Target, a bacterial DUF433 domain-containing protein: MPELEPTPQSIWQYLVSRPHPWRKQLYVKGRRLLASTVWQDMQLNTLSPEEAAENFSLPIAAVNEIIRYCEANHELIKMEAEEERYRLEQQGVRVESQAAS

Starting nanobody: EVQLVESGGGVVQPGGSLRLSCAASGFTLRYGFLYWYRQAAGIERELIASILFTGSTKYADSVKGRFTISRDNSENTMYLQMNSLRAEDTGLYYCVKEEPVPISPGDYSFSYHWGQGTLVTVSS

Here is the predicted structure of the unmutated complex.
């Protein structure tokens, strides 16, 4: 199982890497969903872990793992968020205080 | 309106202690990433302490062992306990809240809310 490796934080049970040209952060297994999307949505909407589990249709254990992962990798997630903003701006997309879709 | 208001700064002798407060209004501190920064005259702002969603804390090496960040969710207030103060701790102290900003479906960036600052002067 190549995605399992020992770390001080534990082996991730619900998160997996996916090939990407520049993004390194992990995705929820079986989904096109970044761990950080769940975590940031919880912060923006003041969701408890239980509410996030319901909203994203995830086991509570997965949400708790997402929180641990995102806190441990906070700097990576911030750096990749700024890279995404930069790339959108280079394509002429205006980024406002609230996301345009 | 989102506001962060620092207080508790003042003049203190070397070796003394101060406790800074950061009162939040217009949002809750419970689920946020919170920071203390400081700025001495003519120098860039320095991140000195952070407290995470789970309550885990991190500190700059310059303050580790002397400063303690904490959060009281019932009072919606963050604190910085500063012990063993030194002259180089003199400066404006800011509390800061990191907030996600949606940029496209499922993608976020960050914005930061800053308080006005509270002055700490360490002098004999």
């Amino acid at each position: 199982m190549p995605e399992l490796e020992p770390t001080p934080q534990s082996i991730w049970q619900y998160l997996v890497s996916r090939p990407h040209p520049w993004r390194k952060q992990l995705y929820v297994k079986g989904r096109r969903l970044l761990a950080s999307t769940v975590w940031q949505d919880m912060q923006l909407n003041t969701l408890s872990p239980e509410e996030a589990a319901e909203n994203f249709s995830l086991p509570i254990a997965a949400v708790n793992e997402i929180i641990r992962y995102c806190e441990a990798n906070h700097e990576l997630i911030k750096m990749e968020a700024e890279e995404e903003r930069y790339r959108l701006e280079q394509q002429g997309v205006r980024v406002e205080s609230q996301a345009a879709s | 309106e989102v506001q962060l208001v620092e207080s508790g700064g003042g003049v203190v002798q070397p070796g003394g202690s101060l406790r800074l407060s950061c009162a939040a209004s217009g949002f809750t501190l419970r689920y946020g990433f919170l920071y203390w920064y400081r700025q001495a005259a003519g120098i860039e702002r320095e991140l000195i302490a952070s407290i995470l969603f789970t309550g885990s804390t991190k500190y700059a090496d310059s303050v580790k062992g002397r400063f303690t960040i904490s959060r009281d969710n019932s009072e919606n207030t963050m604190y910085l306990q500063m012990n063993s103060l030194r002259a180089e701790d003199t400066g404006l102290y800011y509390c800061v809240k990191e907030e996600p900003v949606p940029i496209s479906p499922g993608d976020y960036s960050f914005s930061y809310h800053w308080g006005q600052g509270t002055l700490v002067t360490v002098s004999s």

The site was largely helical. The nanobody's CDR3 lay across target Thr37 to Leu44 and His74 to Leu88, CDR2 gathered around target Glu71, and CDR1 reached target Trp39, Gln43, Thr46 and His74. Residues are numbered sequentially along each chain, not by an antibody scheme, and all mutations were in the binder. All structures and effects described here were computed, not measured experimentally.

## Tyr112Gln

Against the starting design, the first reference, Tyr112Gln was predicted to be deleterious. This CDR3 tyrosine had only grazed target Lys78, and the candidate could not be placed reliably, so the contacts explained little.

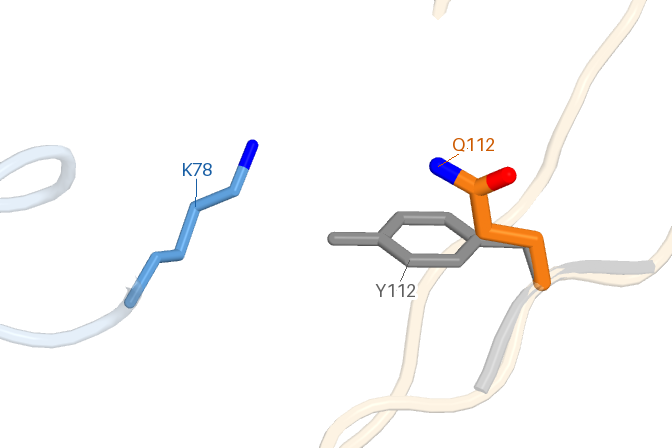
Tyr112Gln laid onto the reference pose near target Lys78, with the old side chain gray, the new one orange and the target blue. Each close-up shows one of several predicted models, with close polar atoms joined by dashes; the text goes by what most predictions agree on, which may be fewer bonds.

## Glu98Ser

Glu98Ser was also predicted to be deleterious. The CDR3 glutamate had hydrogen-bonded to target His74 and formed a salt bridge with Lys78. The new pose was uncertain, but a short, uncharged serine would probably not reach these partners.

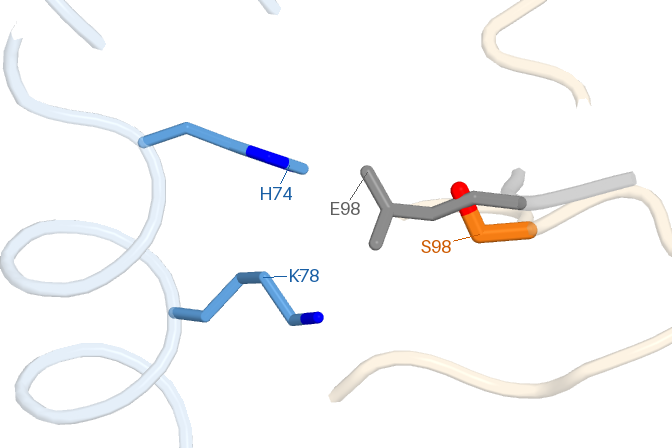
Glu98Ser laid onto the reference pose, with target His74 and Lys78.

## Val101Thr

For Val101Thr, the predicted effect was deleterious. This CDR3 valine had no persistent target contact, and the threonine candidate gave no trustworthy pose. Why a similarly shaped but more polar residue fared worse remained unexplained.

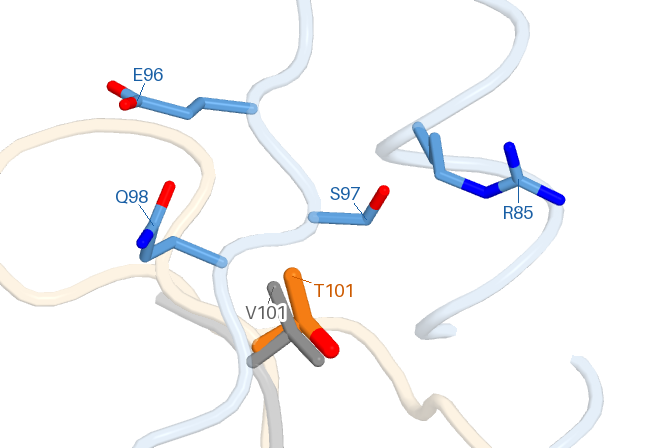
Val101Thr with target Arg85, Glu96, Ser97 and Gln98.

## Pro100Leu

Pro100Leu was predicted to be deleterious. The proline had rested against target Gln40, Gln43 and Leu44. Leucine is bulkier and frees the backbone, which may have spoiled CDR3's fit to this helix, although no reliable pose showed how.

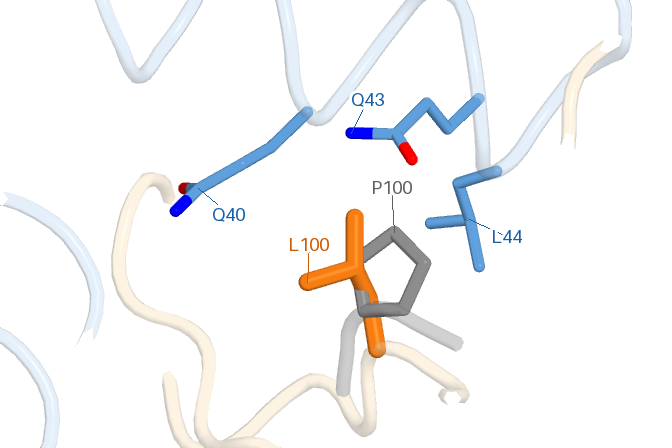
Pro100Leu with target Gln40, Gln43 and Leu44.

## Leu52Thr + Ser109Gly

Together, Leu52Thr + Ser109Gly were predicted to be strongly beneficial, and both were carried into the new reference. In CDR2, Leu52 had simply leaned on target Glu71, whereas threonine kept that contact and added a hydrogen bond, a natural match for an acidic residue. In CDR3, Ser109's hydrogen bond to target Arg85 gave way to one from the glycine backbone to target Gln40.

Nearby, binder Phe33, Tyr108 and Phe110 gained packing with target Glu71, Leu44 and Trp39, respectively. Binder Phe33 left target Gln43, binder Ile103 left target Leu88, and the Glu98 salt bridge disappeared. Glycine may have let the loop settle more closely, but neither mutation was tried alone, so the credit could not be divided.

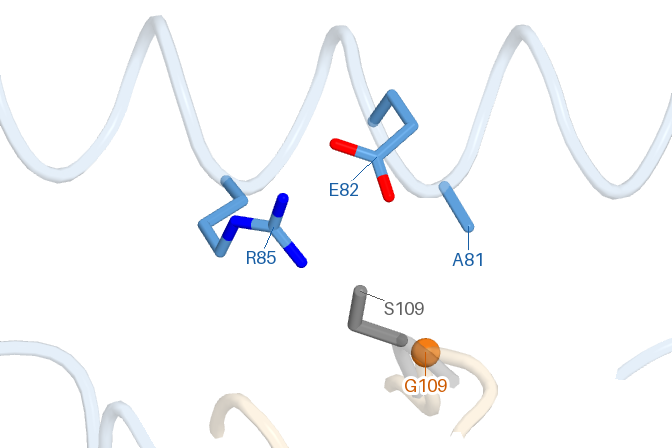
Ser109Gly with target Ala81, Glu82 and Arg85.

## Thr52Ile + Ser111Tyr

Thr52Ile + Ser111Tyr was predicted to be strongly deleterious. Isoleucine removed the hydroxyl that bonded to target Glu71, while tyrosine put a large ring at a CDR3 position with no stable contact. Either could have been responsible, and the complex was too uncertain to interpret.

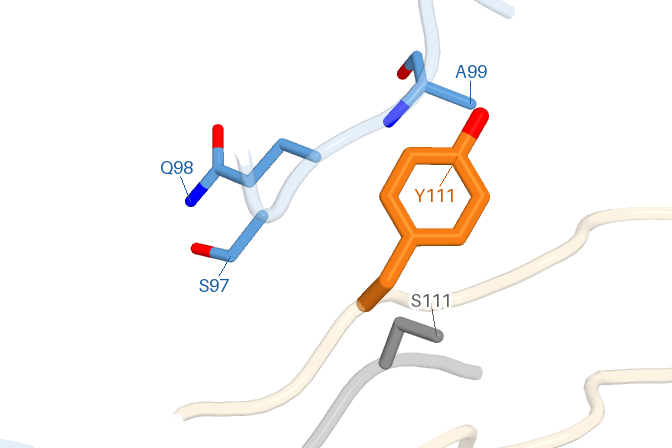
Ser111Tyr with target Ser97, Gln98 and Ala99.

## Tyr112Arg

The prediction for Tyr112Arg was strongly deleterious. In this reference the tyrosine hydrogen-bonded to target Lys78. Arginine could not be placed with confidence. Repulsion from the lysine was plausible, but uncharged glutamine had also fared poorly, suggesting that losing tyrosine itself mattered.

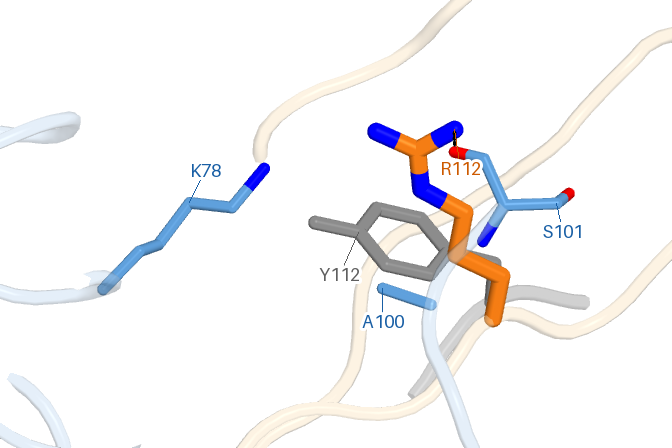
Tyr112Arg with target Lys78, Ala100 and Ser101.

## Phe53Pro + Tyr108Phe

Phe53Pro + Tyr108Phe was predicted to be highly deleterious. Binder Phe53 had touched target Ile67 and bonded through its backbone to Glu71, while binder Tyr108 had hydrogen-bonded to target Asp41. Proline lacks a backbone NH and phenylalanine a hydroxyl, so both bonds may have gone. No dependable pose emerged, and the two effects could not be separated.

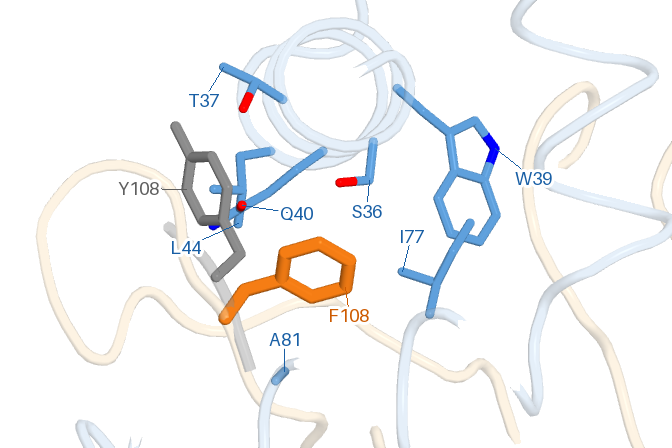
Tyr108Phe with target residues including Thr37, Trp39, Gln40 and Leu44.

## Tyr108His

On its own, Tyr108His was predicted to be strongly deleterious. The tyrosine had covered target Thr37, Gln40, Asp41 and Leu44 and bonded to Asp41. Histidine kept only Gln40 and Leu44, bonding to Gln40 instead, probably because it was too short to span the patch. Binder Pro102 and Gly109 also lost their contacts, and new hydrogen bonds from binder Lys97 and Ser104 to target Gln43 and Glu84 did not compensate.

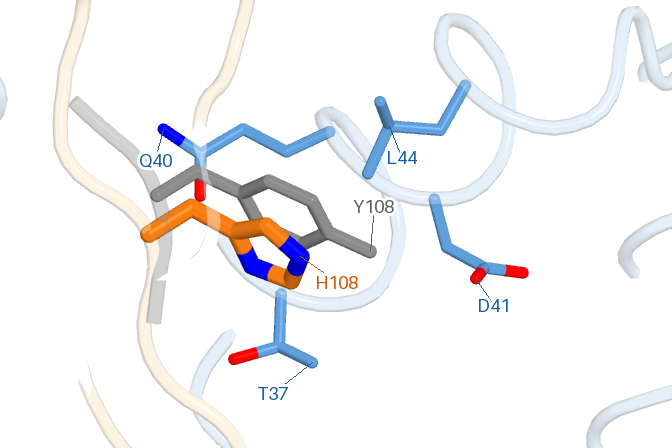
Tyr108His with target Thr37, Gln40, Asp41 and Leu44.

## Thr52Asn

Thr52Asn was predicted to be deleterious. Asparagine retained both the packing and the hydrogen bond with target Glu71, so the local contacts did not explain the result. Elsewhere, binder Tyr112 lost its bond to target Lys78, possibly reflecting a small shift in pose.

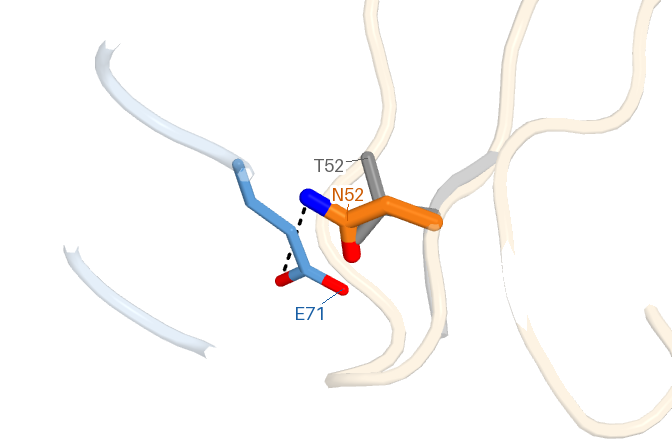
Thr52Asn with target Glu71.

## Pro100Asn + Tyr108His

A strongly deleterious effect was predicted for Pro100Asn + Tyr108His. Both original residues had lain against target Gln40 and Leu44, and without them the binding geometry was uncertain. Histidine alone had already been very costly, leaving asparagine's share unknown.

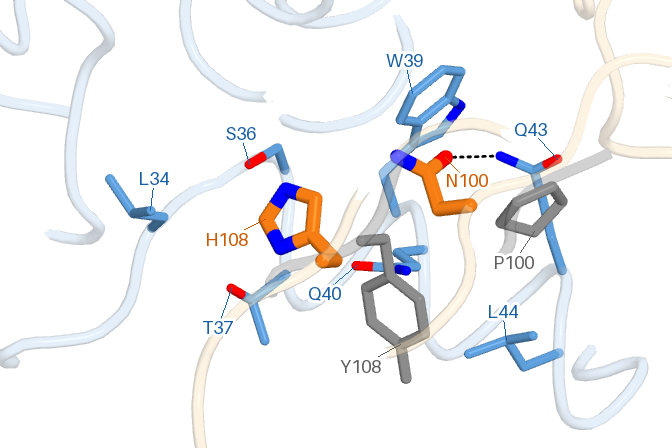
Pro100Asn + Tyr108His with target residues including Thr37, Gln40, Gln43 and Leu44.

## Gly32Ser + Gly109Ala

Gly32Ser + Gly109Ala was predicted to be deleterious. In CDR1, serine lost glycine's faint contact with target Gln43. Binder Ala109 merely brushed target Gln40, Ala81 and Arg85, without the backbone hydrogen bond, and neighboring Tyr108 left target Leu44. New packing by binder Tyr31 and Ile103 did not offset this. The added methyl may have displaced CDR3, though its effect was not isolated.

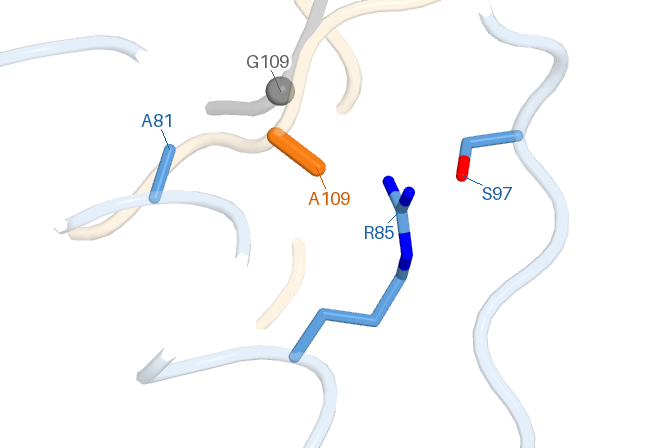
Gly109Ala with target Ala81, Arg85 and Ser97.

## Asp107Gln

Asp107Gln was predicted to be beneficial and joined the reference. The CDR3 aspartate had held a negative charge close to target Glu84. Glutamine made only light contact with target Arg23, Leu34 and Glu84, so relief of repulsion was the likeliest explanation. Binder Tyr31 and Ser111 also gained packing against target Leu47 and Gln98, respectively.

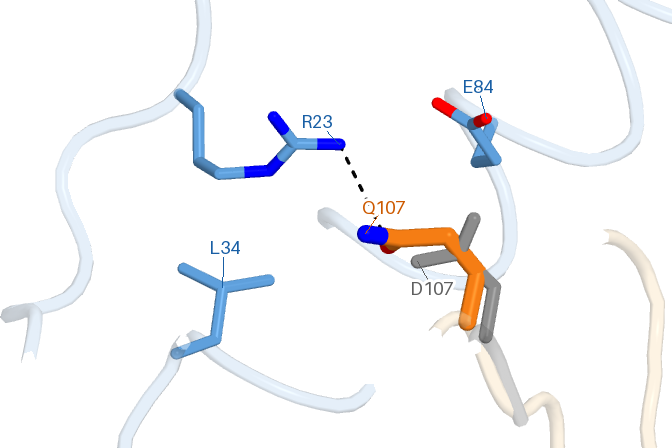
Asp107Gln with target Arg23, Leu34 and Glu84.

## Phe53Asp + Gly106Asn

The pair Phe53Asp + Gly106Asn was predicted to be deleterious. Aspartate gave up the packing with target Ile67 and the backbone bond to Glu71, and brought a like charge near that glutamate. Binder Asn106 preserved glycine's backbone bond to target Thr37. This pointed to position 53 without proving it responsible.

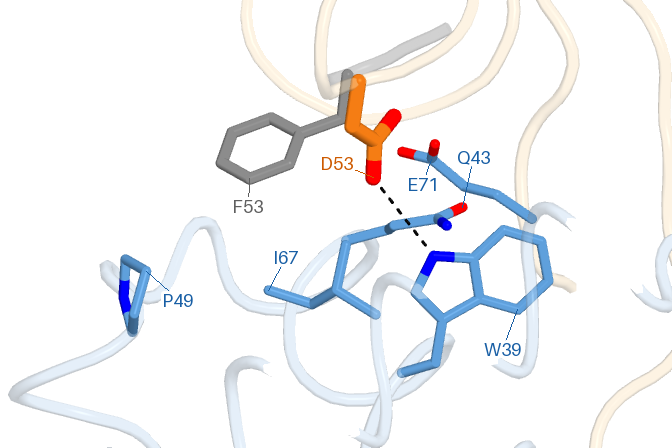
Phe53Asp with target Trp39, Gln43, Pro49, Ile67 and Glu71.

## Tyr112Asp

For Tyr112Asp, the prediction was deleterious. Tyrosine had skimmed target Lys78 and Ala99, whereas aspartate found no lasting partner, even though its charge complemented the lysine. Binder Glu98 regained its salt bridge and Phe53 packed more widely, so the contacts did not readily explain the decline.

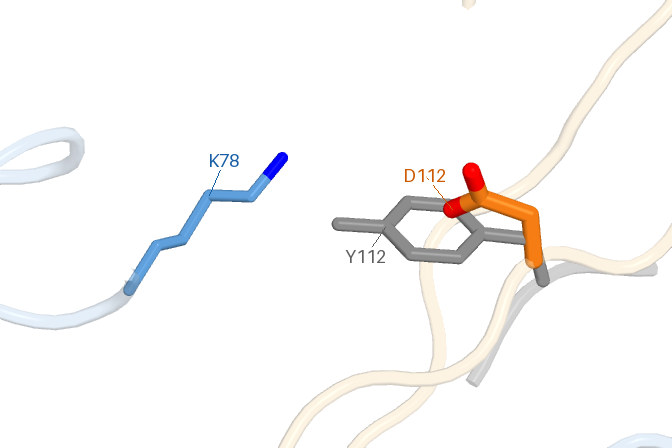
Tyr112Asp with target Lys78.

## Phe110Met

Phe110Met was predicted to be strongly deleterious. The CDR3 ring had nestled among target Trp39, Gln40, Ile77, Lys78 and Ala81. Methionine kept only Trp39, and binder Gly109 lost its bond to target Gln40. A flexible hydrophobic chain apparently could not replace a broad ring between these helices.

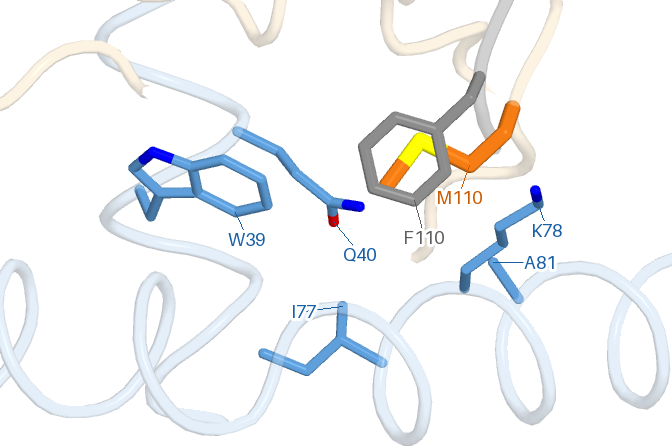
Phe110Met with target Trp39, Gln40, Ile77, Lys78 and Ala81.

## Tyr35His

A deleterious effect was predicted for Tyr35His. The CDR1 tyrosine's marginal contact with target His74 vanished. Binder Ser111 also left target Gln98, while binder Phe53 picked up target Gln43. These small changes offered no clear cause.

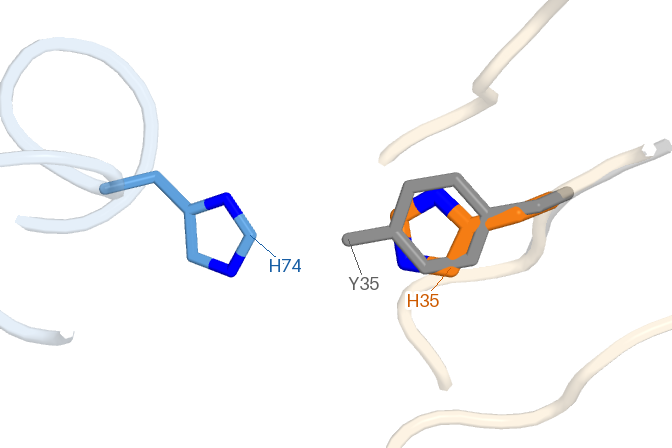
Tyr35His with target His74.

## Pro102Arg

Pro102Arg was predicted to be neutral and was not kept. The CDR3 proline had rested on target Leu44, while arginine only grazed target Asp41. New packing between binder Ile103 and target Leu88 may have balanced the loss.

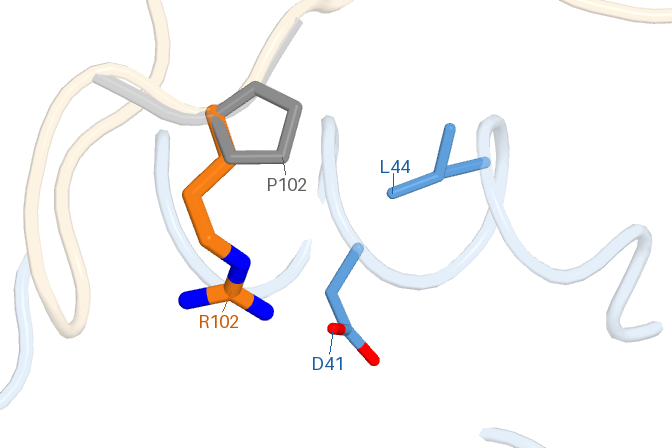
Pro102Arg with target Asp41 and Leu44.

## The final design

The best design carried Leu52Thr + Asp107Gln + Ser109Gly. Its interface was modelled with confidence and predicted to be far better than that of the start.

Final sequence: EVQLVESGGGVVQPGGSLRLSCAASGFTLRYGFLYWYRQAAGIERELIASITFTGSTKYADSVKGRFTISRDNSENTMYLQMNSLRAEDTGLYYCVKEEPVPISPGQYGFSYHWGQGTLVTVSS

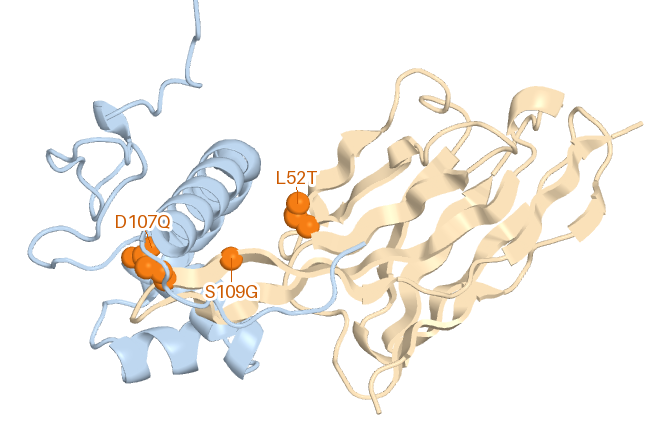
The final complex, with the target pale blue, the binder pale orange and the side chains that differ from the start as orange spheres.

## What the target wants

The predictions favored a CDR3 fitted closely to the target helices: a long, hydroxyl-bearing ring at 108 reaching target Asp41, glycine at 109 bonding to target Gln40, and phenylalanine at 110 between target Trp39 and Ile77. They also favored proline at 100, glutamate at 98 facing target His74, and uncharged glutamine at 107 beside target Glu84. In CDR2, the preferred arrangement surrounded target Glu71 with hydrogen bonds from binder Thr52, Thr54 and the Phe53 backbone, with that phenylalanine resting on target Ile67.

The predictions argued against acidic side chains near target Glu71 or Glu84 and against shrinking the aromatic anchors at 108 and 110. Binder Tyr35, Val101 and Tyr112 were better retained despite sparse contacts, whereas position 102 tolerated arginine.